# Reading a Binder Interface Through Its Substitutions: Lecture Notes on a Bacteroidota Pyrophosphokinase

The target is 2-amino-4-hydroxy-6-hydroxymethyldihydropteridine pyrophosphokinase from Bacteroidota.

Target sequence: MEKRTQVHLLLGSNIGDRIANLARARTLIAERVGPLTAHSALYETEPWGVREQPLFLNQAVAAMTLLPPVELLRTLKAIEEEMGRMKTERWQARLIDIDILLYGNMVCAENGLQIPHPGLTERNFALIPLMEIAGERVHPILGKTIEELYLACRDPLEVWLFEEE

Starting binder sequence: GKLTKKQQEDAEDEYNKIIDKAWFKRQMAKKKMKEELKATSSSEDKSEIYRKHGKDVNVIHKQKMKDLKELEEAVLKLMQ

Structure prediction before any mutation:
Amino acid sequence: MEKRTQVHLLLGSNIGDRIANLARARTLIAERVGPLTAHSALYETEPWGVREQPLFLNQAVAAMTLLPPVELLRTLKAIEEEMGRMKTERWQARLIDIDILLYGNMVCAENGLQIPHPGLTERNFALIPLMEIAGERVHPILGKTIEELYLACRDPLEVWLFEEE
Amino acid sequence: GKLTKKQQEDAEDEYNKIIDKAWFKRQMAKKKMKEELKATSSSEDKSEIYRKHGKDVNVIHKQKMKDLKELEEAVLKLMQ
């Protein structure tokens, strides 16, 4: 009997209908990864410079999955590819980015997969939404809760609650 | 027109004051959240504290953007 593992994922979108992109990604994750057990509010990230492009919206989700880590990564990348890309002036941008933040208490570094996500401890756009749904969860390498990591984080970029109508 | 060197320096100083004020307010908000978290033992209450913090930061962000817009408008008047 295989057991489900709780995973925490970060969804991000900065192009097209960002809210719809996040909602579709949650639906696909629920269908292909496993039932969602929590999701954060949407959070918007401070822009670099003065360009008029849409800001990233980020959302953390928790799911219970039977997929091993490599299969989880492959499934998430397939979701990103299925949702597609949109061309900008200089490059193409994905409609959705999906990152693995935590896979239970696992530590993994192989084949382009790093768990916990190596950027988690230094990025407000990951810490703040994750804290909302998993603030008391302990980072398996650092031994600190997500809440403690956020309080110590010195990321200069602001992240604020995005309020829908 | 163009700003004089003095005018550009004054604008940069005001820009930095706006950025620093917002940064200070965000550090105060983090400190307030830390104290609120110490006062609660419930995970459900903590989730509400996290969301309230996000709202507090949004208010700080909106004020920063308002101040920056007012600075931009003042600079544009000087360039006329």
């Amino acid at each position: 009997m295989e057991k489900r593992t709780q995973v925490h994922l970060l969804l991000g979108s900065n192009i097209g209908d960002r809210i719809a992109n996040l909602a579709r990604a949650r639906t696909l994750i629920a269908e292909r990864v496993g039932p969602l057990t929590a999701h954060s509010a949407l959070y918007e990230t401070e822009p670099w410079g003065v360009r008029e492009q849409p800001l990233f919206l980020n959302q953390a989700v928790a799911a219970m999955t039977l997929l091993p880590p490599v299969e989880l990564l492959r499934t998430l990348k397939a979701i990103e590819e299925e949702m597609g890309r949109m061309k900008t002036e200089r490059w193409q941008a994905r409609l959705i980015d999906i990152d693995i933040l935590l896979y239970g208490n696992m530590v993994c570094a192989e084949n382009g997969l790093q768990i916990p996500h190596p950027g988690l401890t230094e990025r407000n756009f990951a810490l703040i939404p994750l804290m909302e749904i998993a603030g008391e969860r302990v980072h398996p390498i650092l031994g600190k809760t997500i809440e403690e990591l956020y309080l110590a984080c010195r990321d200069p970029l602001e992240v604020w609650l995005f309020e829908e109508e | 027109g163009k700003l004089t060197k003095k005018q550009q320096e004054d604008a940069e100083d005001e820009y930095n004051k706006i950025i620093d004020k917002a940064w200070f307010k965000r550090q105060m908000a983090k400190k307030k959240m830390k104290e609120e978290l110490k006062a609660t033992s419930s995970s459900e209450d903590k989730s509400e504290i996290y969301r309230k913090h996000g709202k507090d930061v949004n208010v700080i962000h909106k004020q920063k953007m308002k101040d920056l817009k007012e600075l931009e408008e003042a600079v544009l008047k000087l360039m006329q």

All structures and outcomes in these notes are computed rather than measured, and whether any of these designs really binds is unknown.

## p.Lys64Glu

This mutant replaces a lysine in helix 2 of the binder with glutamate. The substitution is predicted to be strongly damaging, and the starting design remains the best design so far. In that design, binder Lys64 forms salt bridges with two loop residues of the target, Glu46 and Glu158. With glutamate in its place, the model no longer places the binder with confidence, so there are no new contacts to interpret. A likely reason is charge: the substitution sets a negative side chain against two negative target residues, turning attraction into repulsion.

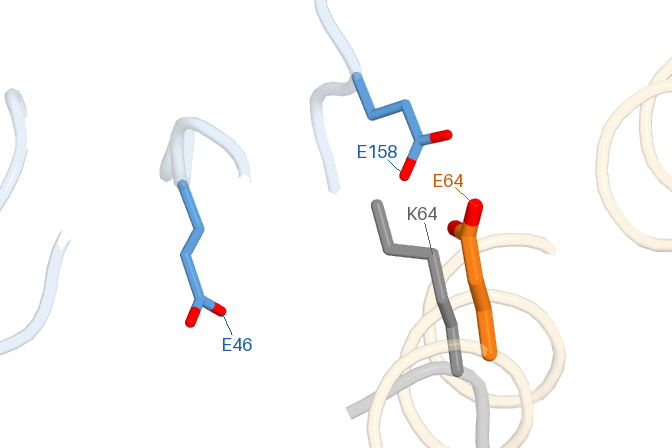
Close-up of p.Lys64Glu with target residues Glu46 and Glu158; the old side chain is gray, the new one orange and the target's residues blue. Dashes in these pictures mark polar contacts in a single prediction; the description keeps to bonds found in a majority of the models.

## p.Lys34Ile

Here a lysine in helix 1 of the binder becomes isoleucine. The prediction is damaging, so Lys34 stays. Binder Lys34 lies against Leu151, in a helix of the target, and Ile34 does the same. A greasy side chain against a leucine looks sensible on paper, and the listed contact survives, so contacts alone do not explain the loss. One possibility is that the positive charge of the lysine helps near a target surface rich in acidic residues.

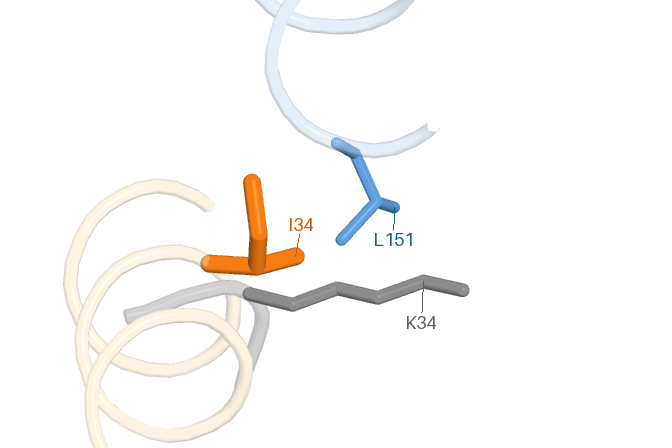
Close-up of p.Lys34Ile with target residue Leu151.

## p.His53Tyr/p.Lys55Ser

Two substitutions in helix 2 of the binder are made together: histidine to tyrosine at position 53, and lysine to serine at position 55. The pair is predicted to be damaging and is not kept. Tyr53 preserves what His53 did, a hydrogen bond to target Tyr150 and packing against the same residue. Ser55, by contrast, makes only marginal contact with target Leu161 and Glu163, where Lys55 had rested on Leu161. Elsewhere, binder Lys30 loses its hydrogen bonds to the backbone of target Tyr150 and Cys153, and binder Met33 loses its contact with Leu151. The short serine probably covers less of the target than lysine, but the two substitutions cannot be separated here.

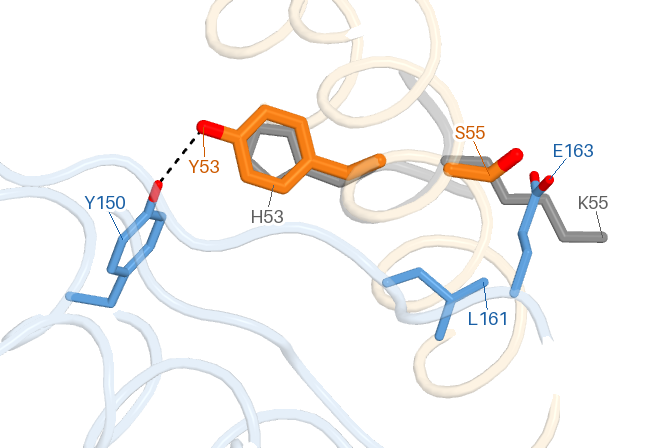
Close-up of p.His53Tyr/p.Lys55Ser with target residues Tyr150, Leu161 and Glu163.

## p.Arg26Glu/p.Lys30Gln

This double mutant changes two helix 1 residues of the binder, arginine to glutamate at 26 and lysine to glutamine at 30. It is predicted to be strongly damaging, and both original residues stay. Arg26 packs against target Glu158 and forms a salt bridge with it. Lys30 hydrogen-bonds to the backbone of target Tyr150 and Cys153 and packs on Tyr150. In the mutant, the model gives no reliable placement for the binder. Glutamate at 26 would put like charges together at Glu158, a plausible cause of trouble, although the share owed to Gln30 is unknown.

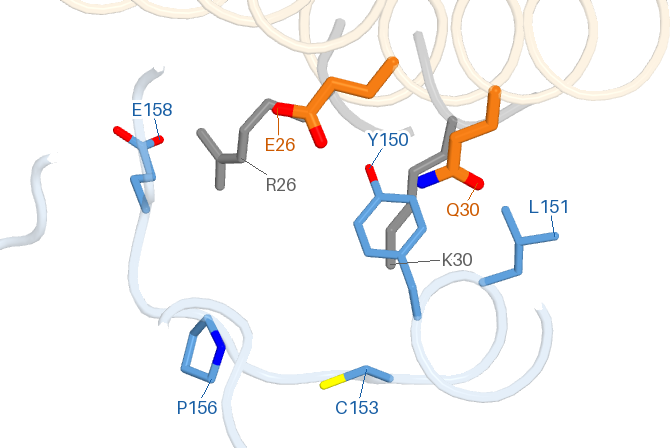
Close-up of p.Arg26Glu/p.Lys30Gln with target residues Tyr150, Leu151, Cys153, Pro156 and Glu158.

## p.Ser47Asp/p.Val57Ala

Both substitutions fall in helix 2 of the binder: serine to aspartate at 47 and valine to alanine at 57. Together they are predicted to be tolerated, with essentially no change, and the best design so far is left as it was. Ser47 hydrogen-bonds to the backbone of target Glu132, a helix residue; Asp47 hardly reaches it. Ala57 still packs on target Trp160, as Val57 did. Binder Tyr50 also loses its packing on target Gly135. These small losses might be expected to cost something, and the contacts do not show why the predicted outcome holds steady.

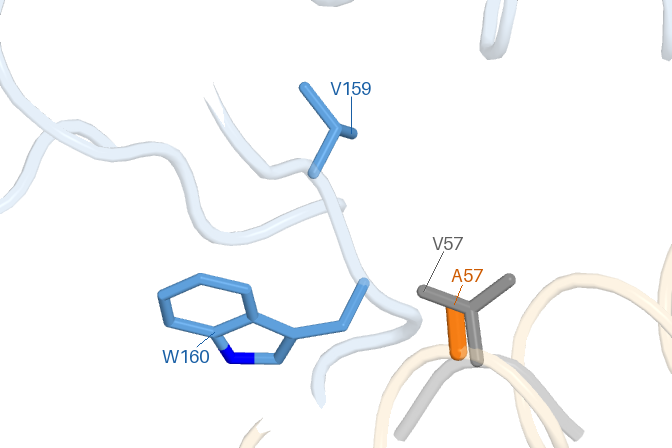
Close-up of p.Val57Ala with target residues Val159 and Trp160.

## p.Ser47Arg/p.Lys55Arg

Two arginines enter helix 2 of the binder, replacing Ser47 and Lys55. The pair is predicted to be advantageous, and both arginines are carried forward. Arg47 packs on target Glu132, forms a salt bridge with it and hydrogen-bonds to the backbone of His39 in a target strand, where Ser47 had only a hydrogen bond to the backbone of Glu132. Arg55 keeps the packing on Leu161 and adds both packing and a salt bridge with Glu163, a loop residue of the target. Binder Arg26 also gains a hydrogen bond to the backbone of Pro156. Long, positive side chains plausibly suit these acidic neighbors, though this mutant does not show how much each arginine contributes.

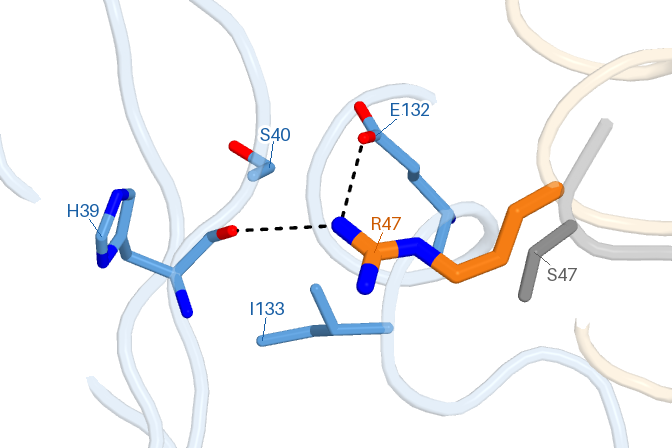
Close-up of p.Ser47Arg with target residues His39, Ser40, Glu132 and Ile133.

## p.Lys30Met/p.Arg51Phe

In this mutant two positive residues of the binder become hydrophobic: lysine to methionine at 30 in helix 1, and arginine to phenylalanine at 51 in helix 2. The prediction is strongly damaging, and neither substitution is kept. Lys30 has its hydrogen bonds to the backbone of target Tyr150 and Cys153, while Arg51 packs on target Glu132 and pairs with its charge. The mutant has no trustworthy predicted placement on the target. Neither methionine nor phenylalanine can replace a positive charge, which may be the main problem, but the blame cannot be divided between the two positions.

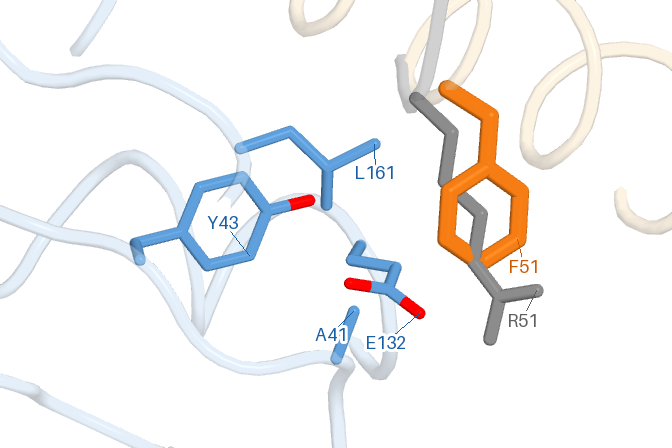
Close-up of p.Arg51Phe with target residues Ala41, Tyr43, Glu132 and Leu161.

## p.Arg55Phe

The arginine now at position 55 of the binder is replaced by phenylalanine. Alone, this substitution is predicted to be damaging, and Arg55 remains. Arg55 packs on target Leu161 and Glu163 and forms a salt bridge with Glu163; Phe55 makes only slight contact with either. Binder Asn58 gains a hydrogen bond to the backbone of Leu161, which evidently does not compensate in the prediction. The simplest inference is that an uncharged aromatic ring cannot replace the salt bridge to Glu163.

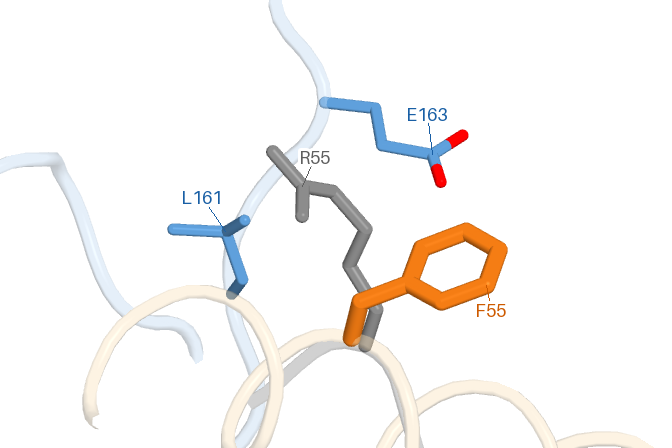
Close-up of p.Arg55Phe with target residues Leu161 and Glu163.

## p.Asn58Glu

Asparagine 58, in helix 2 of the binder, becomes glutamate. The substitution is predicted to be advantageous, and Glu58 joins the best design so far. At this position the listed contact does not change: Asn58 packs on target Trp160, in a strand, and so does Glu58. The one gain lies elsewhere, where binder Lys30 now packs on target Leu151. That is thin evidence for a cause, so the contacts leave the benefit largely unexplained.

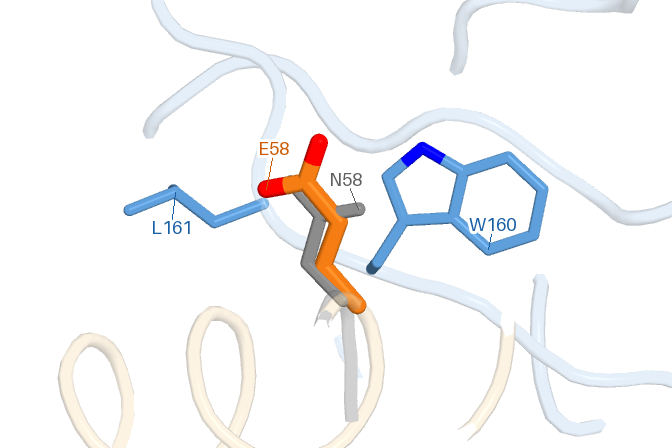
Close-up of p.Asn58Glu with target residues Trp160 and Leu161.

## p.Trp23Ile

A tryptophan in helix 1 of the binder is exchanged for isoleucine. This is predicted to be damaging, and Trp23 is retained. Trp23 packs on target Arg154, a loop residue, whereas Ile23 holds no stable contact with the target. Binder Arg51 also loses its packing on Leu161. Tryptophan is much larger than isoleucine, and its broad aromatic surface is probably what lets it cover the arginine.

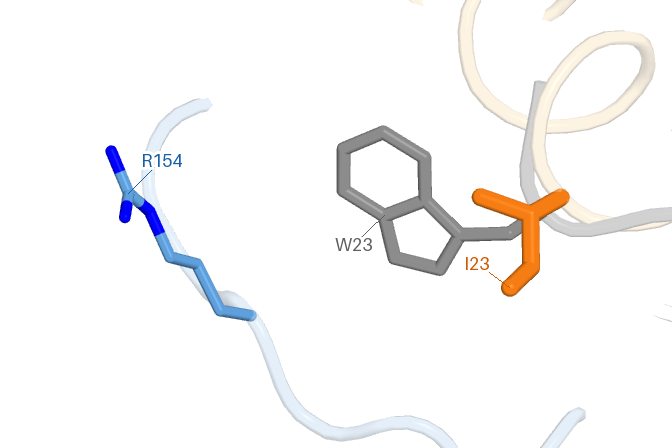
Close-up of p.Trp23Ile with target residue Arg154.

## p.Lys34Arg

Position 34 in helix 1 of the binder is revisited, this time with arginine replacing lysine. The mutant is predicted to be tolerated, about level with the best design so far, which keeps Lys34. Both side chains pack on target Leu151. Set beside the damaging p.Lys34Ile, which also keeps that contact, this result fits the idea that a positive charge matters here more than the packing alone.

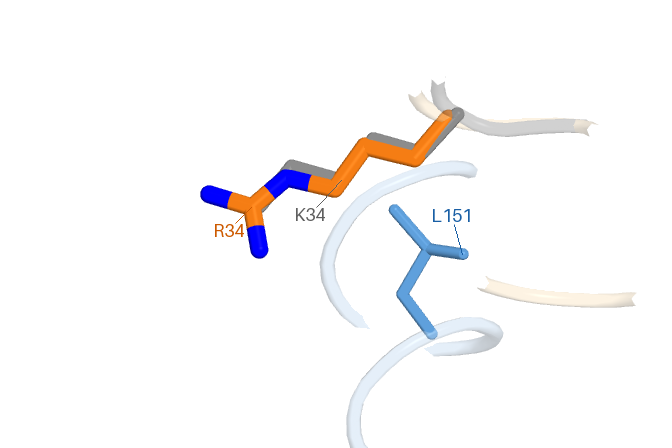
Close-up of p.Lys34Arg with target residue Leu151.

## p.Val57Leu/p.Val59Pro

Two valines in helix 2 of the binder change, Val57 to leucine and Val59 to proline. Advantageous is the prediction for this pair, and both substitutions are carried forward. In the best design so far, Val57 packs on target Glu158; Leu57 packs on Trp160 instead. Position 59 has no lasting contact with the target before or after. Binder Tyr50 gains packing on target Gly135 and Glu147, while Arg51 loses its packing on Leu161. Leucine's larger hydrophobic side chain plausibly suits the tryptophan, but the effect of Pro59 is not isolated, so the gain belongs to the pair.

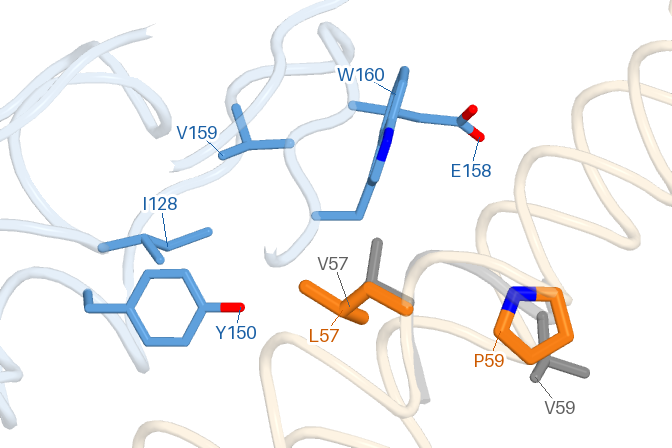
Close-up of p.Val57Leu/p.Val59Pro with target residues Ile128, Tyr150, Glu158, Val159 and Trp160.

## p.Gly54Met/p.Glu58Lys

Helix 2 of the binder takes two more substitutions: glycine to methionine at 54, and glutamate to lysine at 58. The double mutant is predicted to be damaging, leaving Gly54 and Glu58 in place. Gly54 shares a backbone-to-backbone hydrogen bond with target Leu161, and Met54 keeps it while also packing on target Tyr43, Ile128 and Val159. Lys58 still packs on Trp160. However, Leu57 loses its packing on Trp160, and Arg26 loses its hydrogen bond to the backbone of Pro156; a new hydrogen bond from binder Ser43 to target Glu136 does not offset this in the prediction. The bulk of methionine where glycine sat may disturb its neighbors, but the charge reversal at 58 could also contribute.

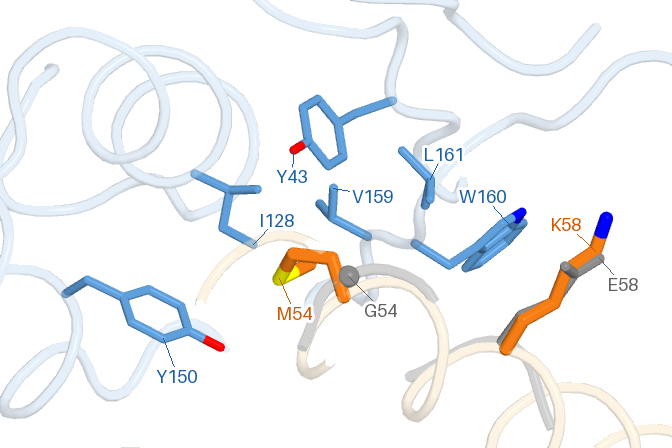
Close-up of p.Gly54Met/p.Glu58Lys with target residues Tyr43, Ile128, Tyr150, Val159, Trp160 and Leu161.

## p.Arg51Lys

Arginine 51 in helix 2 of the binder becomes lysine. It is predicted to be tolerated, with no real difference, and Arg51 stays in the best design so far. Arg51 packs on target Glu132 and forms a salt bridge with it; Lys51 keeps the packing but not the salt bridge. Since lysine is also positive, a general attraction to the acidic residue may persist even without that close pairing.

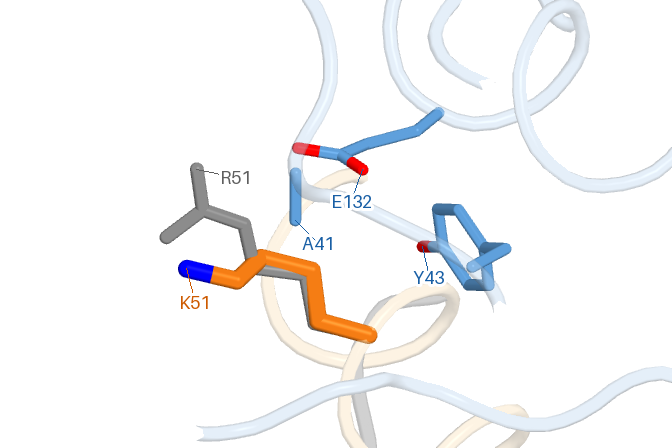
Close-up of p.Arg51Lys with target residues Ala41, Tyr43 and Glu132.

## p.Arg55Met/p.Lys64Leu

This mutant removes two positive charges from helix 2 of the binder, with methionine at 55 and leucine at 64. The prediction is strongly damaging, so Arg55 and Lys64 stay. Met55 still packs on target Leu161 but loses the salt bridge with Glu163. Leu64 still packs on target Glu158 but loses the salt bridges with Glu46 and Glu158. Packing largely survives while charge pairing disappears, which suggests that these acidic residues need positive partners. The two losses occur together and cannot be weighed separately.

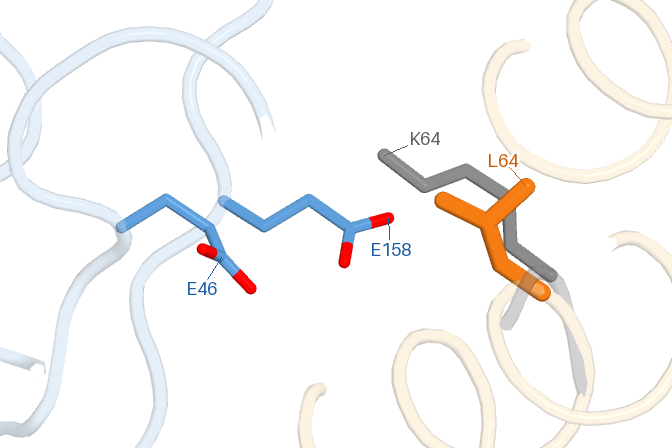
Close-up of p.Lys64Leu with target residues Glu46 and Glu158.

## p.Ala22Lys/p.Lys64Arg

Alanine 22 in helix 1 of the binder becomes lysine, and Lys64 in helix 2 becomes arginine. Despite adding positive charge, the pair is predicted to be damaging and is not kept. Ala22 makes little contact with target Glu158; Lys22 packs on it, forms a salt bridge with it and hydrogen-bonds to the backbone of Pro156. Arg64 keeps its salt bridge with Glu158 but loses the one with Glu46. Binder Arg26 gives up its own salt bridge with Glu158 and gains a hydrogen bond to the backbone of Asp155. Perhaps too many positive side chains now compete for Glu158, while Glu46 loses its partner.

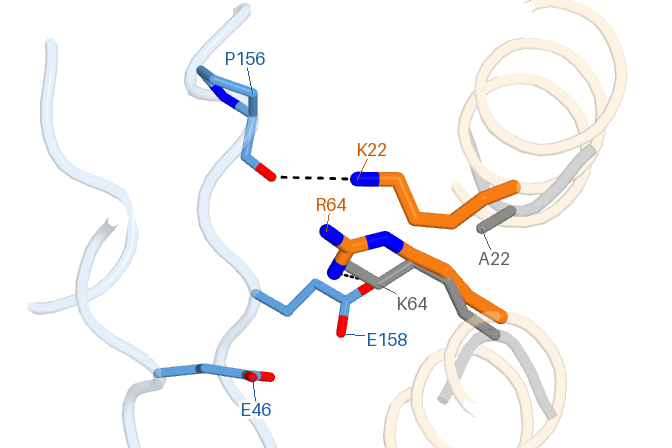
Close-up of p.Ala22Lys/p.Lys64Arg with target residues Glu46, Pro156 and Glu158.

## The best design

The overall best is the mutant from p.Val57Leu/p.Val59Pro. It differs from the starting design by p.Ser47Arg, p.Lys55Arg, p.Val57Leu, p.Asn58Glu and p.Val59Pro, and is predicted to be far better than that start.

Best binder sequence: GKLTKKQQEDAEDEYNKIIDKAWFKRQMAKKKMKEELKATSSSEDKREIYRKHGRDLEPIHKQKMKDLKELEEAVLKLMQ

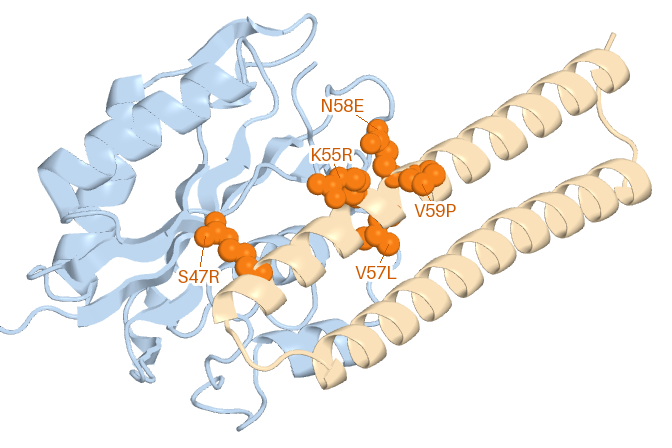
The whole final complex, with the target in pale blue, the binder in pale orange and the side chains that differ from the start as orange spheres.

## What this target wants from a binder

The predictions favor positive side chains facing the target's acidic residues. On the binder, Arg26 and Lys64 serve Glu158, with Lys64 also reaching Glu46; Arg47 and Arg51 serve Glu132; and Arg55 serves Glu163. Negative charge at 64 is strongly damaging in the model, and phenylalanine at 55 is damaging on its own. The case for Arg26 is less certain, because it was changed only together with Lys30. At 51, lysine serves about as well as arginine. At 34, lysine and arginine are equivalent, while isoleucine is worse.

More positive charge is not automatically better. The pair that adds Lys22 and turns Lys64 into arginine is predicted to be damaging, so the favored pattern spreads charges across the acidic residues rather than gathering them at Glu158.

Trp160 and Arg154 call for something different. The predictions favor Trp23 over isoleucine against Arg154, and they support Leu57 against Trp160, though only in company with Pro59. Glu58 is favored over asparagine for reasons the contacts do not reveal. Gly54 is best left small, with some doubt, since methionine was tried there only alongside Lys58. Lys30, which reaches the backbone of Tyr150 and Cys153, also appears worth keeping, although it was never changed alone.

What the predictions advise against, then, is placing acidic side chains opposite Glu46 and Glu158, trading charge-pairing residues for hydrophobic ones, and assuming that a surviving contact means a harmless substitution.